Target, the Holliday junction branch migration complex subunit RuvA from Chloroflexota: MISKISGTIYAKHIDHIEVEVGNGITLLVYMPPSNINNINEKDTLENIYTSLQLRQDSIMIFGFLELQDRLTFEKLITISGVGPRLAIAILSTMNSSEIFQAIESENSHLMTQVPGVGKRTADRMILELKGKFELPQNSILTFEGNNEVIDSLTALGYSAKEAQSAASKIPKGQNLSLEDRIRIALQNISSND

Starting minibinder: SKTNAEKLMEIFERIMKRVEEKLKKSSPEEAEEIMAEAMAIFEIFMYLFAILAERERERERQQ

Predicted structure:
Amino acid sequence: MISKISGTIYAKHIDHIEVEVGNGITLLVYMPPSNINNINEKDTLENIYTSLQLRQDSIMIFGFLELQDRLTFEKLITISGVGPRLAIAILSTMNSSEIFQAIESENSHLMTQVPGVGKRTADRMILELKGKFELPQNSILTFEGNNEVIDSLTALGYSAKEAQSAASKIPKGQNLSLEDRIRIALQNISSND
Amino acid sequence: SKTNAEKLMEIFERIMKRVEEKLKKSSPEEAEEIMAEAMAIFEIFMYLFAILAERERERERQQ
């Protein structure tokens, strides 16, 4: 299966992007509209996390800018009544952390704010997913701040200013693992070189 | 004075000590999650060591 792609954004639309991956191949990748709003044409993206899904008579590629969102998408579509299109709508309305909190607190009313999610679907989501978000979405190893990230980059020979700048671009409010934070910072610092 | 490799190893060792401390306080179910995350940390540090080795080789070629 194709789990990750990189390439240049050839075109963006409301619900999908077209990604040039090389050798004359351009892929149509469906994404949450909220993710697409942060992408510009001609951007080069190094990590688009993908999930291939069979839809009637076609294969569709669903893509995400963060690994956590692909994992959430794949969990959501296992639920009866939640297909890929509805899962995209959920992820466009709520980020993975908000979905996790709604499920763990059994807040079905919060989930019904998503178009196409009624009470029965929200209750099914809670029933089937509660307790299954115990893995890396909420890192169990808590490392406060980005000191370890900054120290690692300076040990590689980057300046403290470069390291701090790269670390400052790590998404806040997602409780990312240390591994993911280091990976993101490396991408941030190498893209400017 | 410490080499960059020594600095990176000290950072890794500090992190793995915190992993050990968390493991001592964990249930068996939590321990599996902690070990999975620790393995990911180990893997990213092996990648950091490879990056450092390449940067040092490149620096030597430019002398």
């Amino acid at each position: 299966m194709i789990s990750k792609i990189s390439g240049t954004i050839y075109a963006k639309h409301i619900d999908h992007i077209e990604v040039e991956v090389g050798n004359g191949i351009t892929l149509l990748v469906y994404m949450p509209p909220s993710n697409i709003n942060n992408i510009n044409e001609k951007d080069t993206l190094e990590n688009i996390y993908t999930s291939l899904q069979l839809r009637q008579d076609s294969i569709m590629i669903f893509g995400f800018l963060e690994l956590q969102d692909r994992l959430t998408f794949e969990k959501l579509i296992t639920i009866s009544g939640v297909g890929p299109r509805l899962a995209i709508a959920i992820l466009s309305t709520m980020n993975s952390s908000e979905i996790f909190q709604a499920i763990e607190s059994e807040n079905s009313h919060l989930m019904t704010q998503v178009p196409g999610v009624g009470k029965r679907t929200a209750d099914r989501m809670i029933l089937e997913l509660k307790g299954k978000f115990e893995l890396p979405q909420n890192s169990i190893l808590t490392f406060e701040g980005n000191n370890e990230v900054i120290d690692s980059l300076t040990a590689l020979g980057y300046s403290a200013k470069e390291a701090q700048s790269a670390a400052s671009k790590i998404p806040k409010g997602q409780n990312l693992s240390l591994e993911d934070r280091i990976r993101i910072a490396l991408q941030n610092i190498s893209s400017n070189d | 004075s410490k080499t960059n490799a020594e600095k990176l190893m000290e950072i890794f060792e500090r992190i793995m000590k915190r992993v050990e401390e968390k493991l001592k306080k964990s249930s068996p179910e939590e321990a599996e999650e902690i070990m999975a995350e620790a393995m990911a940390i180990f893997e990213i540090f092996m990648y950091l060591f490879a990056i450092l080795a390449e940067r040092e080789r490149e620096r030597e070629r430019q002398q």

All structures and binding outcomes here are computational predictions, and none has been measured.

## Step 1

Q: The starting binder is our first template, the design to beat. Its Ile11 and Arg18 (helix 1) touch the target's Asp151 and Thr142/Phe143/Glu148 respectively, and Phe45 (helix 2) touches Ile182. What happens with phenylalanine in place of Ile11, valine in place of Arg18 and leucine in place of Phe45?

A: The variant scores far below the template, with no reliable placement on the target. Losing the Glu148 salt bridge may contribute, but no mutation is isolated.

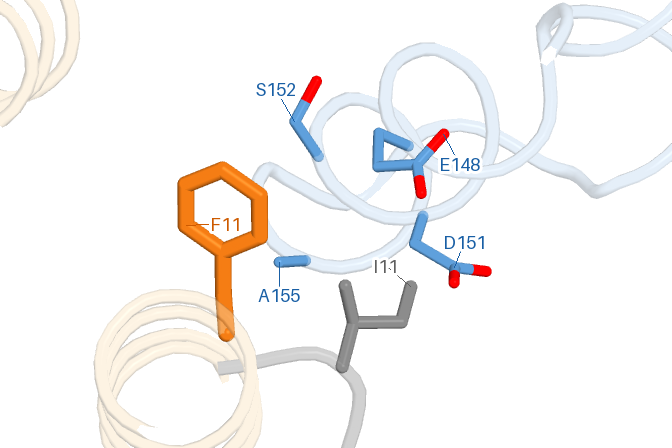
Phenylalanine in place of Ile11 near Asp151, with old side chains gray, new ones orange and target residues blue. In every panel, a dashed line is a polar contact in that particular model; the text goes by what most predictions agree on, which may be fewer bonds.

## Step 2

Q: Binder Lys7 grazes target Ala155, Ala40 meets Glu179, and Arg55 hydrogen-bonds to Tyr158 and the Leu156 backbone. What about isoleucine in place of Lys7, arginine in place of Ala40 and phenylalanine in place of Arg55?

A: It scores far below, and its position is uncertain. Phenylalanine cannot supply arginine's hydrogen bonds, one plausible cause.

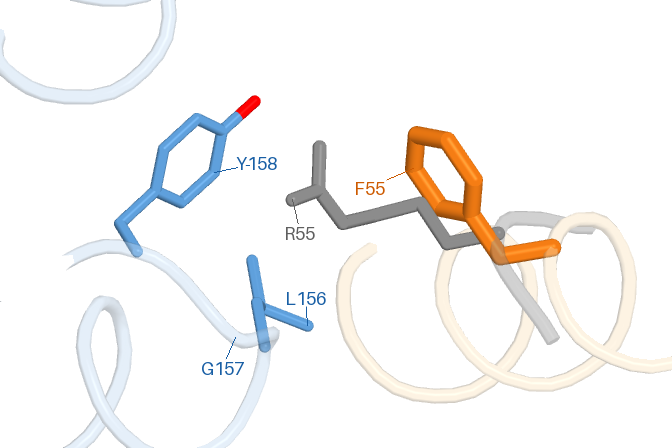
Phenylalanine in place of Arg55, overlaid on the template's pose near Leu156 and Tyr158.

## Step 3

Q: Along binder helix 2, Glu30 touches target Ile140, Ile41 touches Leu178, and Leu48 touches Leu156, Ile182 and Leu186. How does it fare with alanine in place of Glu30, histidine in place of Ile41, methionine in place of Leu48 and isoleucine in place of Tyr158's partner, Arg55?

A: Far below the template, without a convincing docked structure. Polar histidine may suit the hydrophobic patch poorly, and Arg55's hydrogen bonds are again removed.

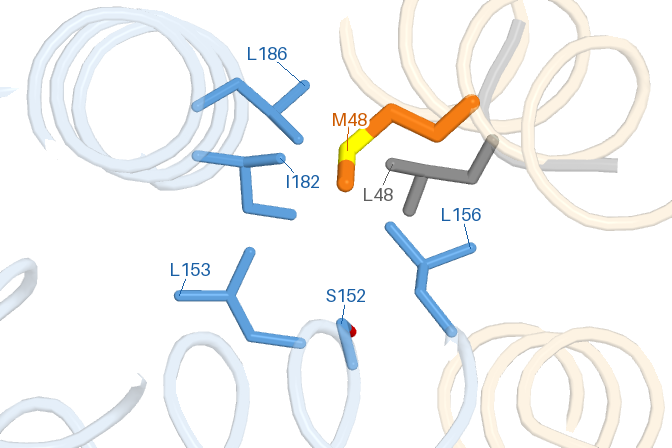
Methionine in place of Leu48, overlaid on the template's pose near Leu156, Ile182 and Leu186.

## Step 4

Q: Binder Arg18 pairs with target Glu148, and Tyr47 on helix 2 rests against Leu186. What comes of lysine in place of Arg18 and glutamate in place of Tyr47?

A: The pair scores above the template and replaces it. Lys18 retains Phe143 and Glu148 but drops the Thr142 hydrogen bond, while Ile41 gains Phe143. Glu47 forms a salt bridge with target Arg183, a likely source of the gain.

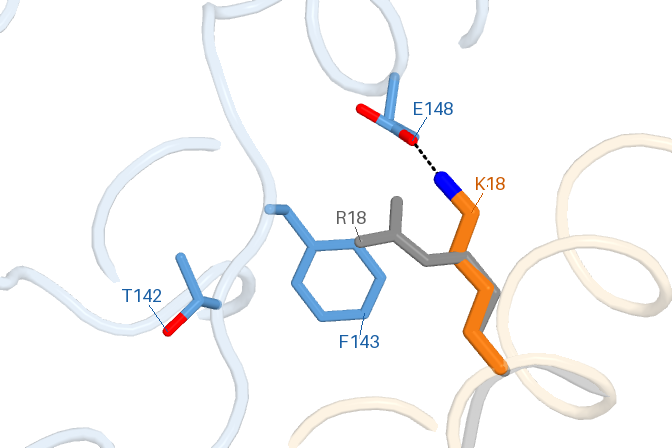
Lysine in place of Arg18, with Thr142, Phe143 and Glu148.

## Step 5

Q: Binder Ile11 touches target Asp151, and Ile15 touches Phe143, Glu148 and Leu178. Glu21 and Glu56 have no regular partner. What follows from valine in place of both isoleucines, arginine in place of Glu21 and leucine in place of Glu56?

A: This scores above the template and is carried forward. Both valines keep their contacts, Val11 adds Glu148, and positions 21 and 56 remain unengaged. Lys7 settles against Ala155 and Arg55 against Leu156, so smaller side chains may let the binder sit closer.

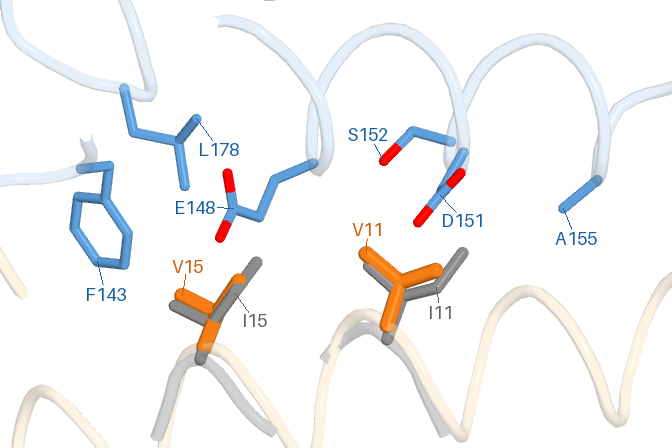
Valine in place of Ile11 and Ile15, near Phe143, Glu148, Asp151 and Leu178.

## Step 6

Q: Binder Asn4 touches target Ala155, Glu30 touches Ile140, and Glu37 hydrogen-bonds to Ser139 and the Ile140 backbone. What about threonine in place of Asn4, aspartate in place of Glu30 and arginine in place of Glu37?

A: The result scores far below the template. Thr4 only brushes Ala155, and Asp30 keeps Ile140. Arg37 turns to Asn138, Ser177 and Glu179, but its new hydrogen bond and salt bridge apparently cannot replace glutamate's hold on the loop.

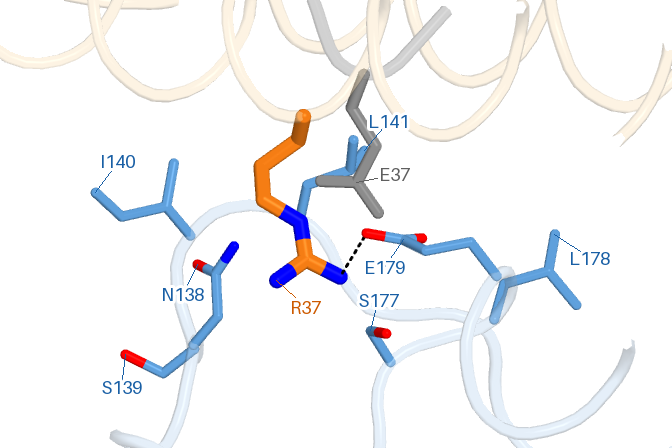
Arginine in place of Glu37, near Ser139, Ile140, Ser177 and Glu179.

## Step 7

Q: On binder helix 2, Ala36 has no lasting contact and Ala40 meets target Glu179. What do glutamate in place of Ala36 and glycine in place of Ala40 do?

A: The variant scores about level, so the template stays. Glu36 finds no partner, Gly40 scarcely reaches Glu179, and Arg55 stops packing against Leu156. Those contacts seem dispensable.

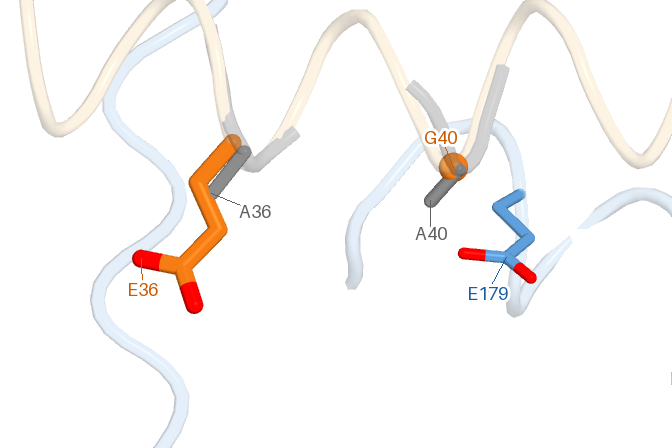
Glycine in place of Ala40 and glutamate in place of Ala36, with Glu179.

## Step 8

Q: Binder Asn4 lies against target Ala155, and Ile41 against Phe143. How do phenylalanine in place of Asn4 and tryptophan in place of Ile41 fare?

A: They score far below the template, and no dependable complex emerges. Tryptophan may be too bulky here, though phenylalanine could share the blame.

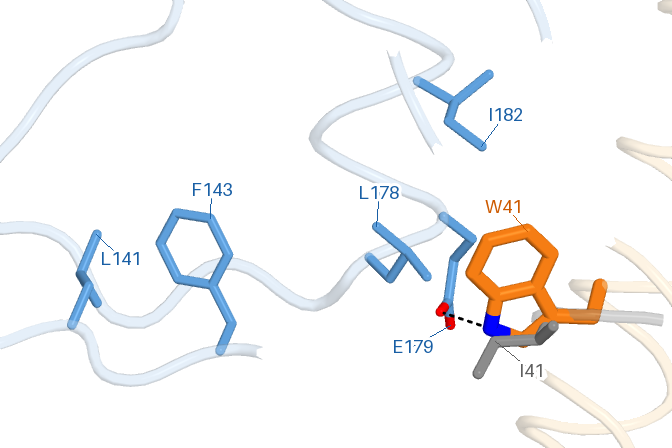
Tryptophan in place of Ile41, near Phe143, Leu178 and Ile182.

## Step 9

Q: Binder Asn4 and Ala40 touch target Ala155 and Glu179 respectively. What about arginine in place of Asn4 and glycine in place of Ala40?

A: Variant and template score about alike, and the template stands. Arg4 adds Gly157, while the Glu179 contact fades and Arg55 again loses its Leu156 packing. Position 4 seems to have room for a flexible side chain.

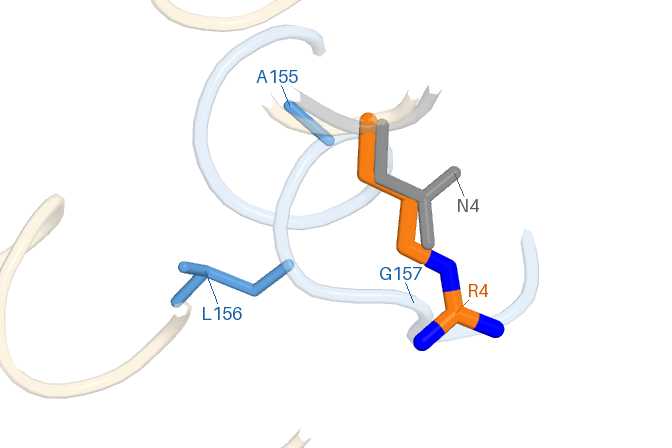
Arginine in place of Asn4, with Ala155, Leu156 and Gly157.

## Step 10

Q: On binder helix 2, Glu33 touches target Ile140, while Ala50 has no consistent partner. What happens with alanine in place of Glu33 and valine in place of Ala50?

A: It scores roughly even and is not kept. Val50 stays unengaged. Ala33 and Glu30 retreat from Ile140, but Glu37 packs against it, perhaps compensating.

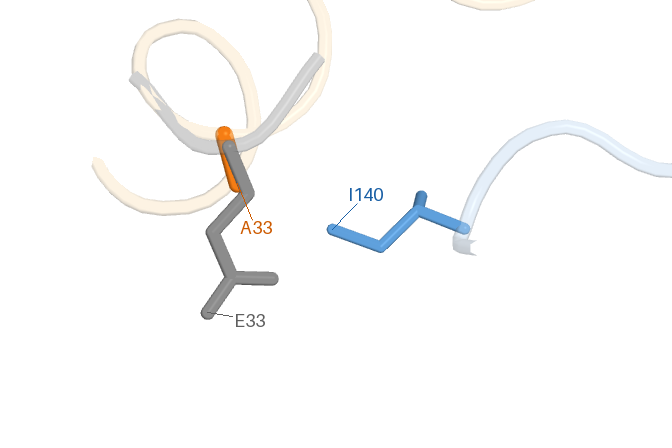
Alanine in place of Glu33, with Ile140.

## Step 11

Q: Binder Asn4 touches target Ala155, Val11 touches Glu148 and Asp151, Lys22 touches Leu141, and Ile44 touches Glu179, Ile182 and Arg183. What about arginine in place of Asn4, threonine in place of Val11, glutamate in place of Lys22 and valine in place of Ile44?

A: The set scores on a par with the template, which remains. All four keep their partners, probably explaining the tie, and Arg4 adds Gly157. Lys18 trades its Glu148 salt bridge for a Thr142 backbone hydrogen bond.

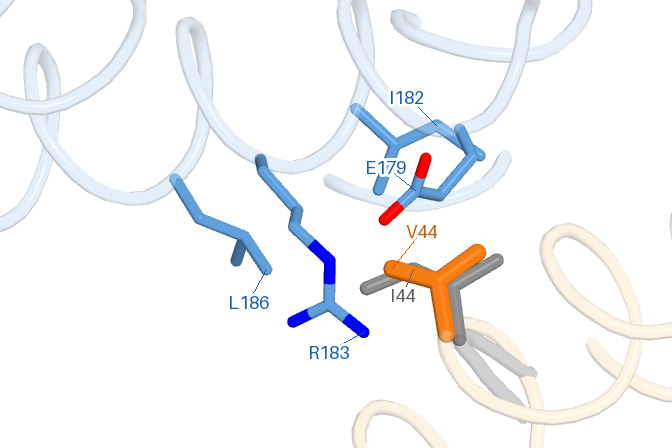
Valine in place of Ile44, near Glu179, Ile182 and Arg183.

## Step 12

Q: Binder Lys7 touches target Ala155, Glu37 grips the Ser139 loop, Glu43 lacks a steady partner, and Leu52 touches Leu156. What follows from tyrosine in place of Lys7, leucine in place of Glu37, arginine in place of Glu43 and phenylalanine in place of Leu52?

A: This scores far below the template, with no trustworthy binding arrangement. Leucine cannot make Glu37's hydrogen bonds, and the added rings might also crowd the interface.

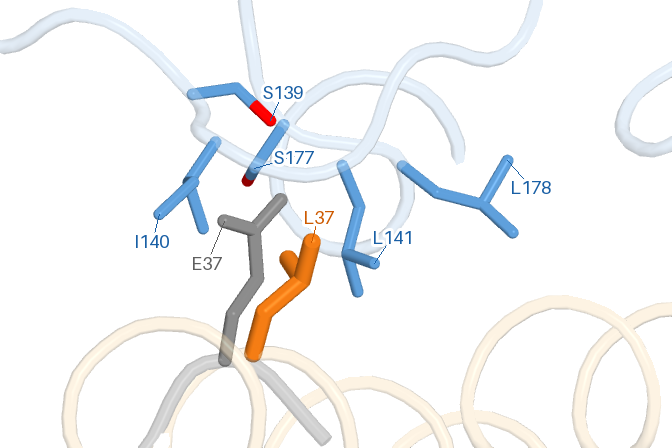
Leucine in place of Glu37, overlaid on the template's pose near Ser139, Ile140 and Leu141.

## Step 13

Q: Binder Lys22 on helix 1 touches target Leu141, while Glu33 and Ile34 on helix 2 touch Ile140. How do leucine in place of Lys22, proline in place of Glu33 and alanine in place of Ile34 fare?

A: Together they score above the template and become the new one. All keep their partners, plausibly offering this hydrophobic loop a better-matched, uncharged surface. Val19 gains Phe143 and Glu37 gains Ser177, while Leu8, Ile41 and Arg55 lose packing against Ser152, Phe143 and Leu156 respectively.

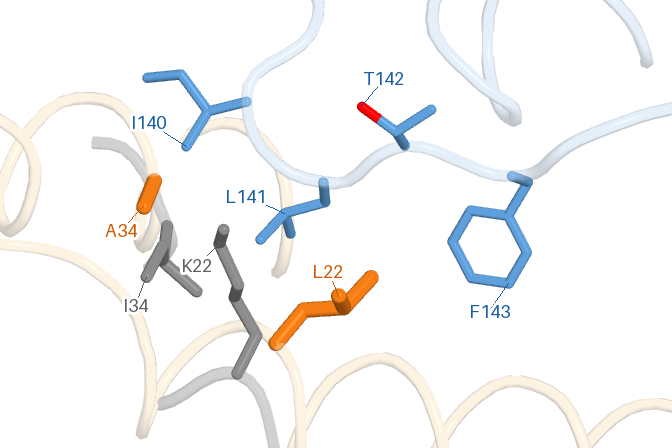
Leucine in place of Lys22 and alanine in place of Ile34, near Ile140 and Leu141.

## Step 14

Q: Binder Asn4 touches target Ala155, Lys18 pairs with Glu148, Glu37 holds the Ser139 loop, and Phe45 touches Ile182. What about tyrosine in place of Asn4, arginine in place of Lys18, glycine in place of Glu37 and tryptophan in place of Phe45?

A: The variant scores far below, its placement unresolved. The starting binder accommodated Arg18, so the lost glutamate or the larger rings are likelier causes.

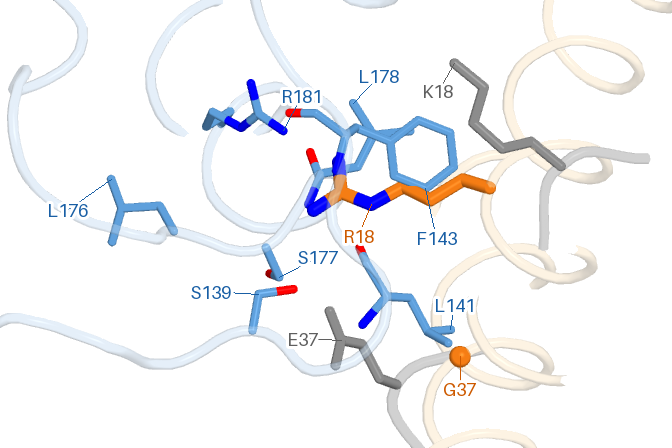
Glycine in place of Glu37 and arginine in place of Lys18, overlaid on the template's pose near Ser139, Leu141 and Phe143.

## Step 15

Q: Binder Glu37 hydrogen-bonds to target Ser139 and the Ile140 and Leu141 backbone, and Arg55 to Tyr158 and the Leu156 backbone. What happens with serine in place of Glu37 and alanine in place of Arg55?

A: The pair scores far below the template. Neither new residue holds a lasting contact, and Pro33 loses Ile140. Both side chains are probably too short to reach.

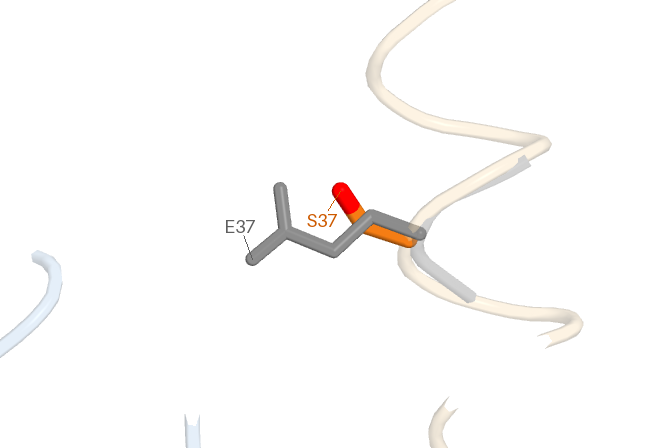
Serine in place of Glu37, with the old binder overlaid on the new pose.

## What this target wants

The best design combines steps 4, 5 and 13. It scores far above the start, with a confidently predicted interface: SKTNAEKLMEVFERVMKKVERLLKKSSPEEAEPAMAEAMAIFEIFMELFAILAERLRERERQQ

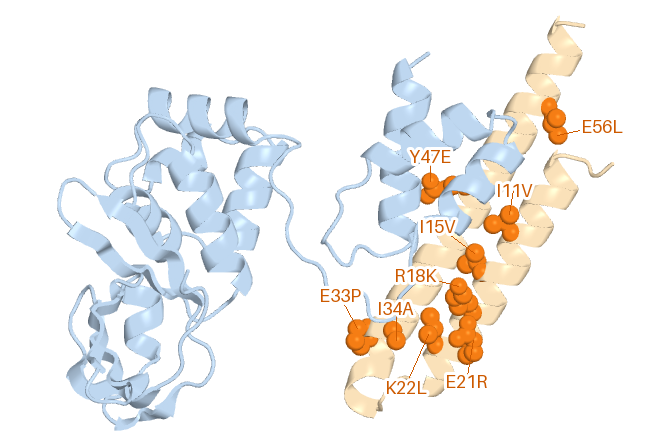
The final complex, with the target pale blue, the binder pale orange and side chains that differ from the start as orange spheres.

The predictions favor two polar anchors on binder helix 2: glutamate at 37 for the target's Ser139 loop, and arginine at 55 for Tyr158 and the Leu156 backbone. Every variant replacing either scores far below its template, though always with other mutations present.

Between them, the models favor hydrophobic binder residues at 41, 44, 45, 48, 51 and 52, covering target Leu156, Leu178, Ile182 and Leu186. Valines suit 11 and 15, and uncharged residues at 22, 33 and 34 suit target Ile140 and Leu141. Binder Arg14, Lys18 and Glu47 complement target Asp151, Glu148 and Arg183.

Binder positions 36, 40 and 50 tolerate modest changes. The predictions argue against removing the anchors or introducing bulky aromatic rings at the interface, as at 4, 11, 41 or 52, although no ring is tested alone.